The starting design was a 70-residue helical minibinder that lay across a surface made largely of loops on General stress protein 69, from Vibrionaceae. All structures and binding outcomes described here came from computation, not measurement.

Target sequence: MKLSLGTVQFGLDYGVTNSGGQVERSVVEEMLDLAPNLGINSLDTAIAYGNSESVLGQFDLKAFKVTSKIPSLAGAKSSINQMTKQSLERLNIDHLYGMMLHDENDAFASNWRNLLELKSLKEEGLVSKIGVSFYDSQSALSVIEAGLVDLIQIPANLFDSRFEIAGVLDAAEKNGVEIHVRSLFLQGLLLAKPQDRPEKFCHFSDFSKYDDFCAKSRFSRLELALSYLIEKSQIECGVVGCTNVEQLEQIASAYNNMTKLDELDFPNFTSSNEDLLNPSKW

Starting binder sequence: MDFEEVVDIMAKRFGLENPEEVYEEMKEAYEKYGATEKLYKEFIKIFHKRGLLNESAIEIIYNFWEELNQ

Structure prediction before any mutation:
């Protein structure tokens, strides 16, 4: 199953459509117990997600590939190596599947300094894969071509094909770079019915074609949003966030209900509206 | 970066309606909690209750909180 469980909601109040606050630790335990049985064996976390790493570290993570992220190095007091060892200690594990730069600008330090420091974590046996989380497709192309990363995280969904259009999926595949996608549900906007969508999003005409299609479709909004991930063979996993076991079961069920189709004949929902696609503009 | 700079960045990027109110709330939280993990969570709450929290906002807030620890 090409799903990774996002964990920001375990450490912070997060999500445009999330009104429930930070997930209670007993609920985190239930979700972590259930996820492997559903075929979800990947966790996406970060140092900047409040106490998420420490919450995870209270539980047995042996069933999971764990990926974390190094926050911006501008003004940082600790080295990448020190921060990684601190993450391993908070998570109570000996090894990360992945460690990424959370701030893409740090990838461009003189002579690839920060990427080379990440790479040394692999040599030390602390991390299997190193990478960068991106907001800009041209930055992603440059870093892939440098040949120093094993994985990237990019935003992608039914509305957001910017990285695909720029050729990032093809470049990553050609260079053996693993792709994780974030924002698969556009922070829940792709799952919400029109009447449940926050008012500041009601003026985007981009939803009209999507809402009309959803009204006539035999597929749920969740199934349609997941079809983007299932359709793209270059993508290793999509990071999904949920706040309880019922939502986790619904996501896994929707993923399994989507048949492997030789031809997906859904309308093109791609948006060109940066004000909608880029959460930093909301 | 200082409190005014962070608020200006967030206002420019996210259309913050009451930047002076946010500035005062962040300063009050700092006076109460100092440069602690609780302060970081309070900064997050200030932006989350206004519907302004996303990955980019988390990065900006985290970087500012880290600078306060210097």
């Amino acid at each position: 199953m090409k799903l990774s469980l996002g964990t920001v909601q375990f450490g912070l109040d997060y999500g445009v459509t999330n009104s429930g606050g930070q997930v209670e630790r007993s609920v985190v335990e239930e979700m972590l117990d259930l996820a492997p049985n559903l075929g979800i064996n990947s966790l996406d976390t970060a140092i900047a997600y409040g106490n998420s790493e420490s919450v995870l570290g209270q539980f047995d993570l042996k069933a999971f590939k764990v990926t974390s992220k190094i926050p911006s190095l501008a003004g940082a007091k600790s080295s990448i190596n020190q921060m990684t060892k601190q993450s391993l200690e908070r998570l109570n594990i000996d090894h990360l599947y992945g460690m990424m730069l959370h701030d893409e600008n740090d990838a461009f330090a003189s002579n690839w300094r920060n990427l080379l420091e990440l790479k040394s974590l692999k040599e030390e046996g602390l991390v299997s894969k190193i990478g960068v989380s991106f907001y800009d497709s041209q930055s992603a192309l440059s870093v892939i071509e440098a040949g120093l990363v094993d994985l990237i995280q990019i935003p992608a969904n039914l509305f957001d094909s910017r990285f695909e259009i720029a050729g990032v999926l093809d470049a990553a595949e050609k260079n053996g770079v693993e792709i994780h996608v974030r924002s698969l549900f556009l922070q829940g906007l792709l799952l919400a019915k029109p009447q449940d969508r926050p008012e500041k999003f009601c003026h985007f005409s981009d939803f009209s074609k999507y809402d009309d299609f959803c009204a006539k479709s035999r597929f749920s909004r969740l199934e349609l949003a997941l079809s983007y991930l299932i359709e793209k063979s270059q993508i290793e996993c999509g990071v999904v966030g949920c706040t309880n076991v019922e939502q986790l079961e619904q996501i896994a069920s929707a993923y399994n209900n989507m048949t492997k189709l030789d031809e997906l004949d859904f309308p093109n929902f791609t948006s060109s509206n940066e004000d909608l696609l880029n959460p930093s503009k909301w | 970066m200082d409190f005014e700079e962070v608020v200006d960045i967030m206002a420019k990027r996210f259309g913050l309606e009451n930047p002076e109110e946010v500035y005062e709330e962040m300063k009050e939280a700092y006076e109460k909690y100092g440069a602690t993990e609780k302060l970081y969570k309070e900064f997050i709450k200030i932006f989350h209750k206004r519907g302004l929290l996303n990955e980019s906002a988390i990065e900006i807030i985290y970087n500012f909180w880290e600078e306060l620890n210097q």

The binder's third helix placed Tyr40, Ile44 and His48 against the target's Gly50, Leu12 and Tyr14, respectively. Along its fourth helix, Glu55 hydrogen-bonded to the target's Tyr49 and His102, while Ile58 and Tyr62 rested on the target's Ala48. Each variant was made from the current lead, initially this design, and compared with it. Substituted positions always belong to the binder.

The first variant had aspartate in place of Lys41 and phenylalanine in place of Ile58, and it came out far behind in the prediction. Lys41 had hydrogen-bonded to the target's Asn51, and Ile58 had fitted against the target's Tyr14 and Ala48. The new complex could not be modelled with confidence, so either the charge reversal or the bulkier ring could have been responsible.

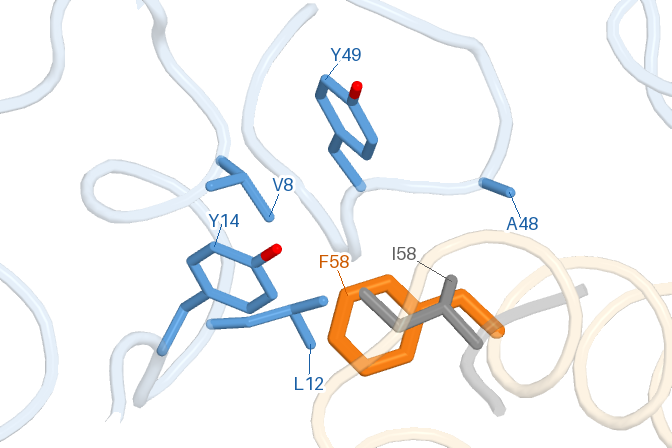
Phenylalanine in place of Ile58 near the target's Tyr14, Ala48 and Tyr49, with the old side chain in gray, the new one in orange and target residues in blue. In every panel, a dashed line is a polar contact in that particular model; the text goes by what most predictions agree on, which may be fewer bonds.

With alanine in place of Glu59, predicted binding was much stronger. The glutamate in the fourth helix had hydrogen-bonded to the target's Tyr135, but its negative charge lay close to that of the target's Asp103. Alanine nestled against the target's Pro71 and His102, and its backbone hydrogen-bonded to that of Ser72. The binder shifted, giving up some contacts while its Arg13 formed a salt bridge with Asp103. Shrinking and neutralizing the side chain probably relieved repulsion and let the helix settle. This variant became the current lead.

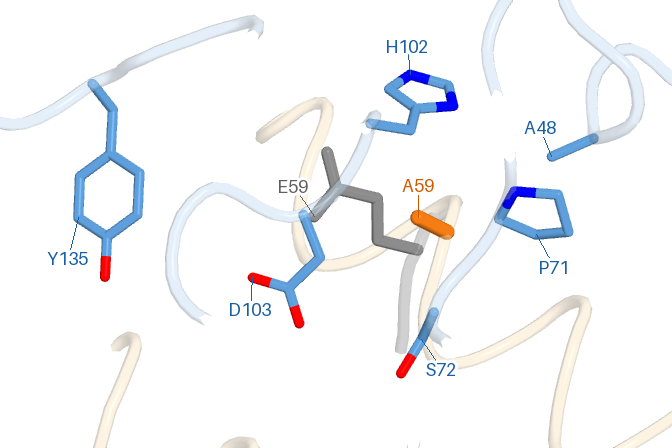
Alanine in place of Glu59, with the target's Pro71, Ser72, His102, Asp103 and Tyr135.

Phenylalanine in place of Leu53, together with alanine in place of Ser56, was expected to enhance affinity. Position 53, in the loop before the fourth helix, kept its backbone hydrogen bond and packing with the target's Tyr14, but exchanged Gln187 and Pro279 for Gly15 and Val16. A flat ring may cover that stretch of target loop better than leucine does. Ala56 touched the target's Asp103, as serine had. Both substitutions were carried forward, their separate contributions unresolved.

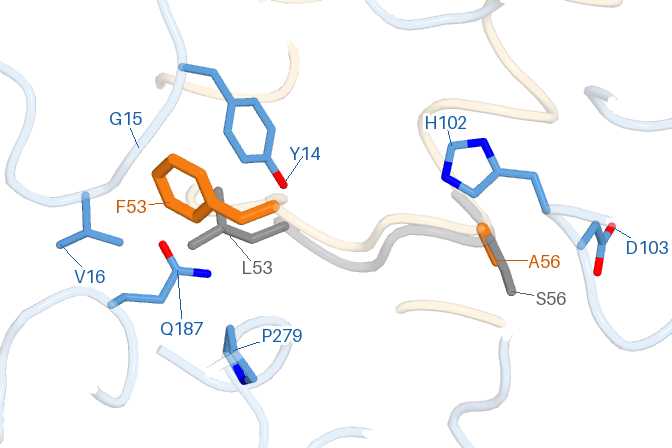
Phenylalanine in place of Leu53 and alanine in place of Ser56, with the target's Tyr14, Gly15, Val16 and Asp103.

Serine in place of Tyr62 and arginine in place of Asn63 made predicted binding much weaker. The tyrosine had covered the target's Ile47, Ala48 and Pro71, and the asparagine had hydrogen-bonded to the backbone of the target's Ala74. No reliable placement emerged for the variant. Stripping a ring from a nonpolar patch was a plausible cause, although the long arginine may also have fitted poorly.

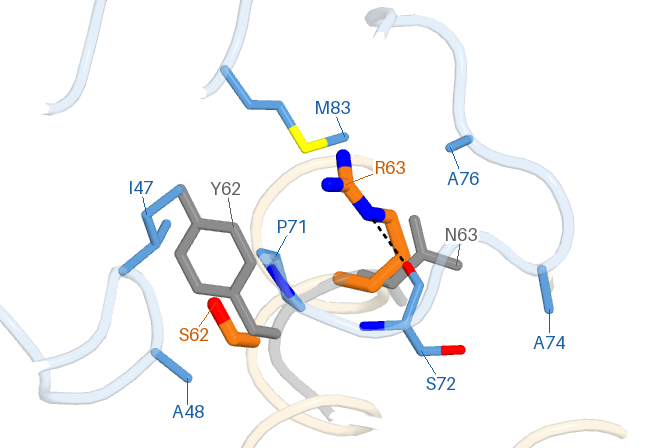
Serine in place of Tyr62 and arginine in place of Asn63, with the target's Ile47, Ala48, Pro71, Ser72 and Ala74.

A variant with serine in place of Asn54 and valine in place of Ile60 fell well behind in the prediction. Asn54 had rested on the target's Tyr135, which serine only grazed, while valine retained contact with the target's Ser72. The binder also lost the backbone hydrogen bond from Glu55 to Tyr135 and the contact of Ala56 with the target's Asp103, suggesting that the shorter side chains seated the fourth helix less well.

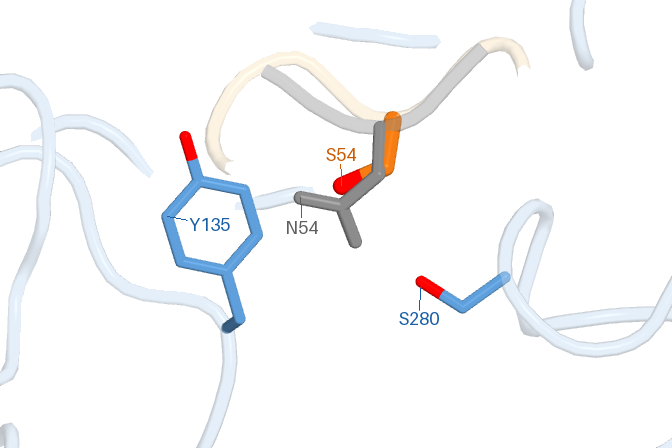
Serine in place of Asn54, with the target's Tyr135 and Ser280.

Leucine in place of Tyr40 and aspartate in place of Glu55 were expected to reduce affinity sharply. Leucine still touched the target's Leu12, but lacked the tyrosine's packing on Ala48 and Gly50 and its hydrogen bond to the Ala48 backbone. Aspartate kept the bonds to the target's Tyr49 and His102, yet position 55 no longer engaged Tyr135. Lost reach at either position could have explained the result.

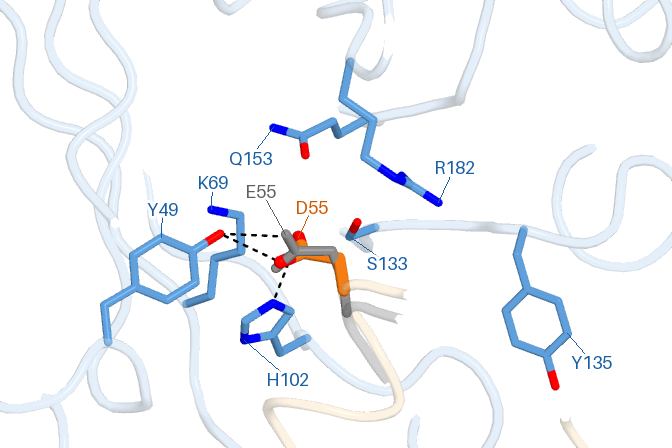
Aspartate in place of Glu55, with the target's Tyr49, His102, Tyr135 and Arg182.

Tyrosine in place of Phe53 and glutamine in place of Asn63 left predicted binding about the same. Tyrosine preserved the ring's contacts with the target's Tyr14, Gly15 and Val16 and added Gln187. Glutamine lost the bond to the target's Ala74 backbone but lay against Ser72 and Ala76. Both conservative substitutions seemed tolerated, unless their effects cancelled, and neither was kept.

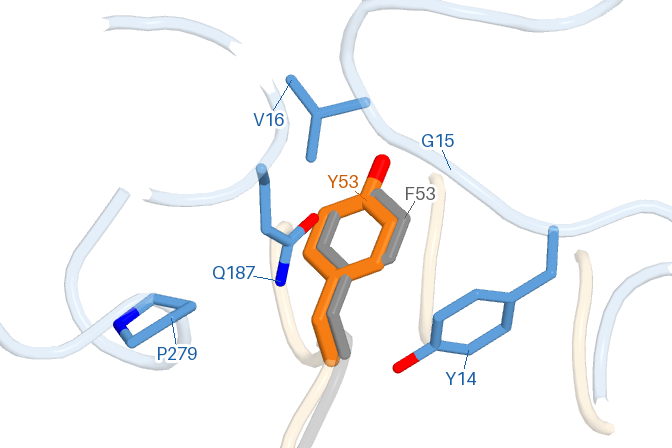
Tyrosine in place of Phe53, with the target's Tyr14, Gly15, Val16 and Gln187.

Combining serine in place of Asn54 with tyrosine in place of Glu55 put the design far behind in the prediction. Serine hydrogen-bonded to the target's Tyr135, and the new ring touched the target's Val8, Tyr14, Tyr49, His102 and Arg182. However, the glutamate's hydrogen bonds to Tyr49 and His102 disappeared. Broader packing may have been a poor substitute for a carboxylate in this polar site, though the serine could have shared the blame.

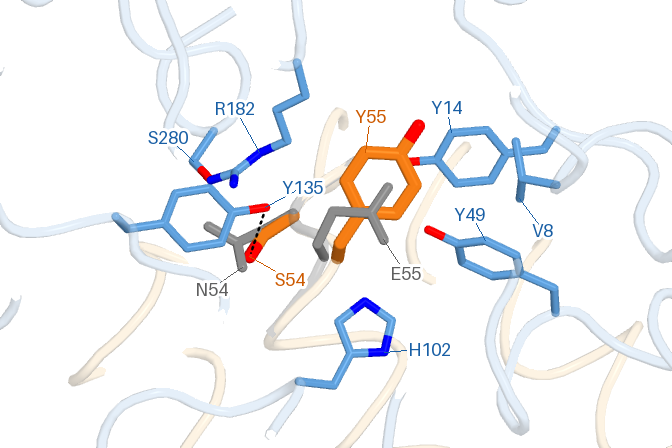
Tyrosine in place of Glu55 and serine in place of Asn54, with the target's Tyr49, His102, Tyr135 and Arg182.

For tyrosine in place of Phe14 and glutamate in place of Lys41, predicted binding was considerably weaker. Either ring at position 14, in the first helix, merely brushed the target. Glutamate lost the hydrogen bond that Lys41 now made to the target's Gln22 and found no lasting partner, while the binder's Arg13 left the target's Asn105. The contacts pointed tentatively to the loss of lysine.

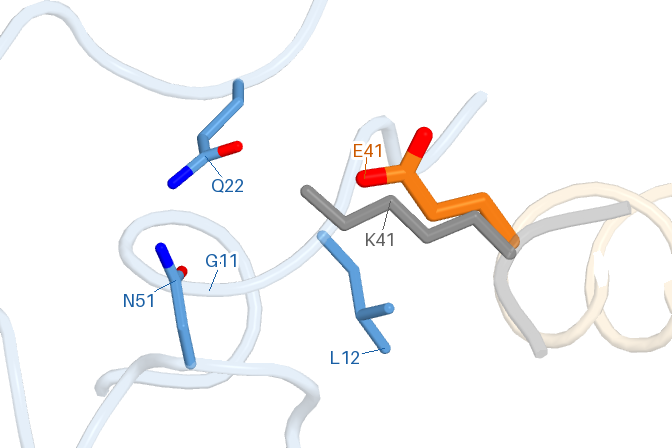
Glutamate in place of Lys41, with the target's Leu12, Gln22 and Asn51.

Serine in place of Ala59 came out level in the prediction. Like alanine, it fitted against the target's Pro71 and His102 and hydrogen-bonded to the Ser72 backbone. The site apparently accepted a small hydroxyl without rewarding it, and alanine was retained.

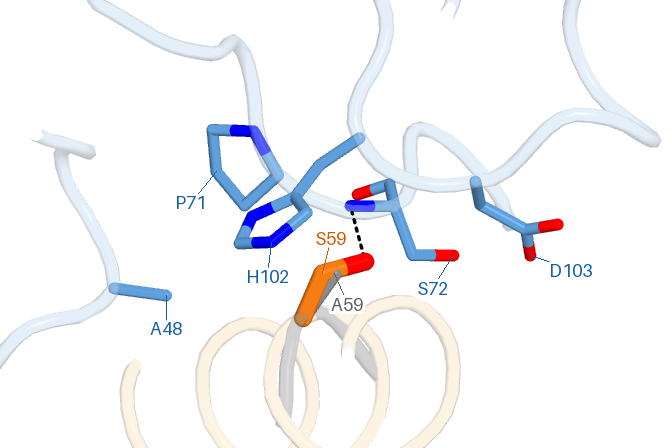
Serine in place of Ala59, with the target's Pro71, Ser72 and His102.

Leucine in place of Phe53, paired with valine in place of Ile60, was expected to reduce affinity greatly. Leucine held on to the target's Tyr14 but not Gly15 or Val16, and valine scarcely reached the target's Ser72, on which isoleucine had rested. The result was consistent with a preference for a ring at 53, although the valine had also appeared in an earlier unfavorable pair.

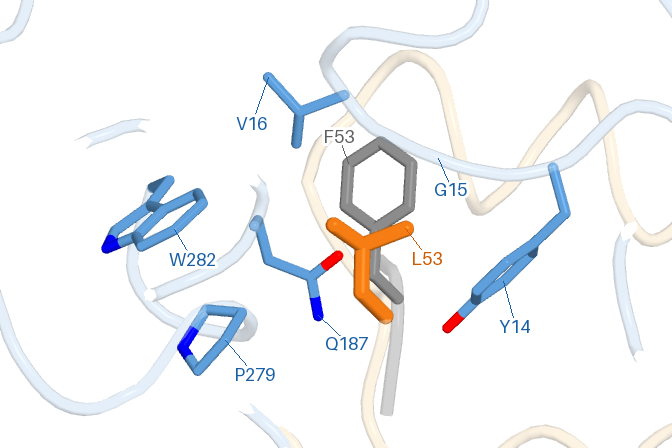
Leucine in place of Phe53, with the target's Tyr14, Gly15 and Val16.

With lysine in place of Glu17 and asparagine in place of Glu67, the design came out ahead in the prediction. Loop position 17 made no persistent target contact before or after. Near the end of the fourth helix, Glu67 had only skimmed the target's Ala74 and Gly75, whereas asparagine hydrogen-bonded to the Gly75 backbone. The binder's Asn63 also gained a bond to the target's Ser72 backbone. Neutral amides appeared to suit this loop, but the reduction in the binder's negative charge might also have helped. Both substitutions entered the current lead.

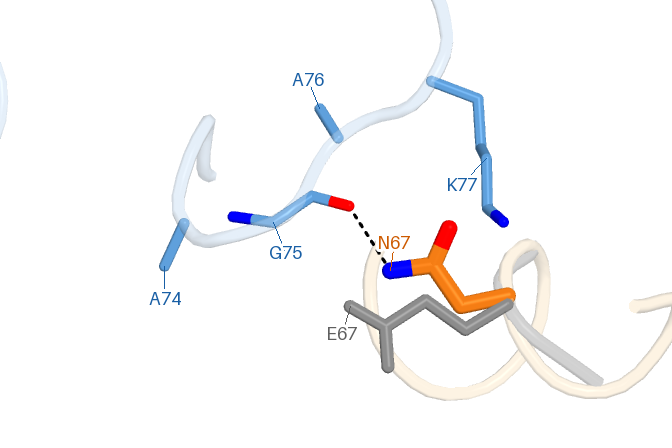
Asparagine in place of Glu67, with the target's Ala74, Gly75, Ala76 and Lys77.

Glutamate in place of Ala59 made predicted binding far weaker. The restored side chain touched the target's His102 but lost Pro71 and the backbone bond to Ser72. The salt bridge between the binder's Arg13 and the target's Asp103 vanished too. This single reversal supported the inference that a long, acidic residue here disturbed the seating of the binder.

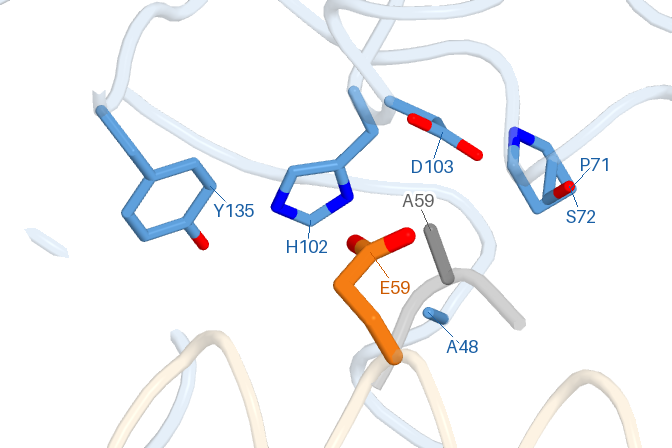
Glutamate in place of Ala59, with the target's Pro71, Ser72, His102 and Asp103.

Isoleucine in place of both Lys41 and Ala56 was expected to reduce affinity. Ile41 could not hydrogen-bond to the target's Gln22 and only grazed Leu12. Ile56 extended beyond the target's Asp103 to Glu104 and Tyr135, while the binder's Ile44 and Ile60 lost contact with the target's Leu12 and Asp103, respectively. The missing bond, or nonpolar bulk against an acidic surface, may have been responsible.

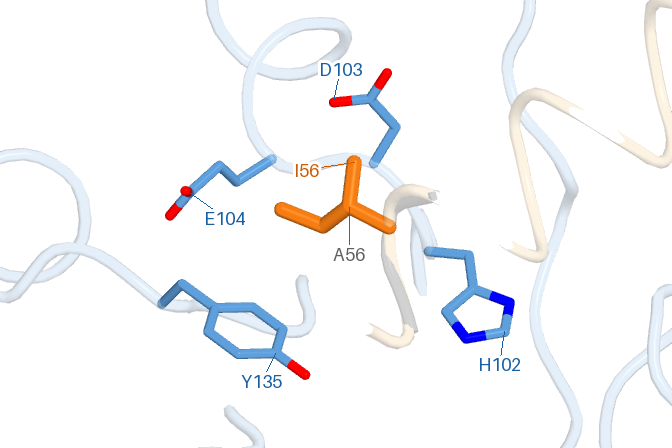
Isoleucine in place of Ala56, with the target's Asp103, Glu104 and Tyr135.

A variant with isoleucine in place of Phe53 and phenylalanine in place of Tyr62 came out behind in the prediction. Isoleucine stayed on the target's Tyr14 but traded Gly15 and Val16 for Gln187, Pro279 and Trp282. Phe62 preserved the packing on the target's Ile47, Ala48 and Pro71. The contacts thus implicated position 53, without excluding a role for the lost hydroxyl.

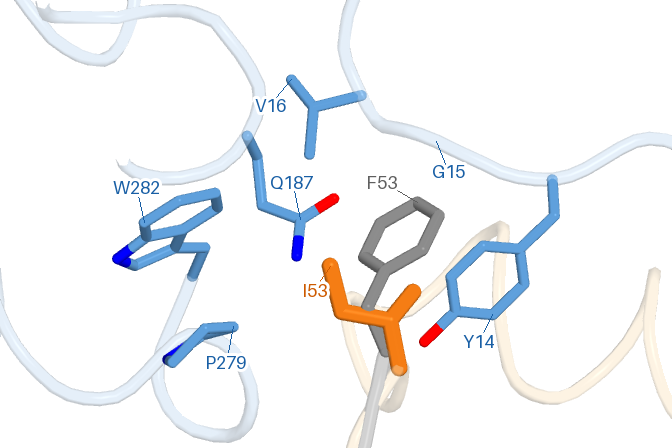
Isoleucine in place of Phe53, with the target's Tyr14, Gly15, Val16, Gln187, Pro279 and Trp282.

With serine in place of Asn54 and asparagine in place of Ala59, predicted binding was much weaker. Serine moved from the target's Tyr135 to Pro279 and Ser280, hydrogen-bonding to the latter. Asparagine bonded to the target's His102 but lost Pro71 and Ser72, and the binder's Arg13 again parted from the target's Asp103. The resemblance to the glutamate variant suggested that even a neutral residue could be too large at 59, although the serine confounded the comparison.

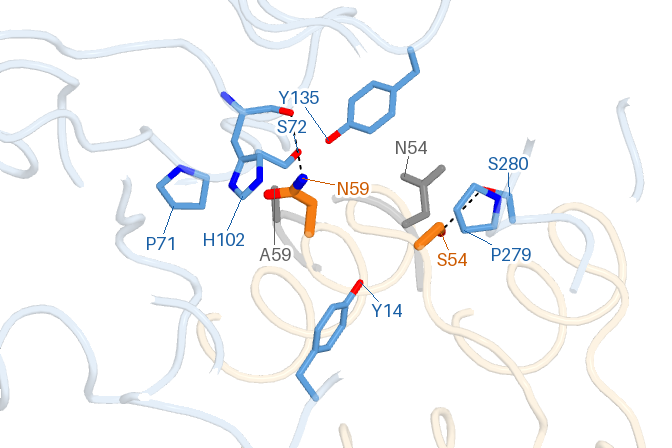
Asparagine in place of Ala59 and serine in place of Asn54, with the target's Pro71, Ser72, His102, Tyr135 and Ser280.

The best design overall therefore carried Lys17, Phe53, Ala56, Ala59 and Asn67. Its interface was modelled with confidence, and it came out far ahead of the starting design in the prediction.

Final binder sequence: MDFEEVVDIMAKRFGLKNPEEVYEEMKEAYEKYGATEKLYKEFIKIFHKRGLFNEAAIAIIYNFWENLNQ

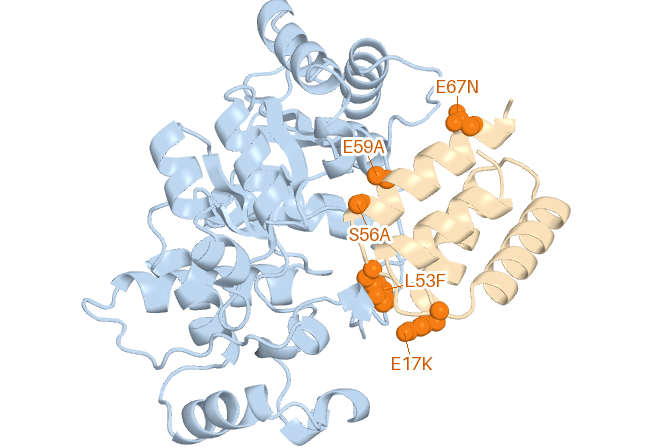
The final complex, with the target in pale blue, the binder in pale orange and the side chains that differ from the start as orange spheres.

Against this target, the predictions most clearly favored a small, uncharged residue at binder position 59, either alanine or serine, beside the target's Pro71 and His102. That choice accompanied a salt bridge from the binder's Arg13 to the target's Asp103. The remaining preferences rested on paired substitutions and were less certain. They included an aromatic ring at 53 over the target's Tyr14 to Val16, glutamate at 55 bonding to the target's Tyr49 and His102, and tyrosines at 40 and 62 around the target's Ala48. Lysine at 41, alanine at 56, and amides at 63 and 67 along the target's Ser72 to Gly75 loop completed the favored surface. The predictions argued against glutamate at 59 and, more tentatively, against asparagine there, acids at 41, added bulk at 56 or 58, aliphatic residues at 53, and shorter side chains at 40, 54, 55, 60 or 62.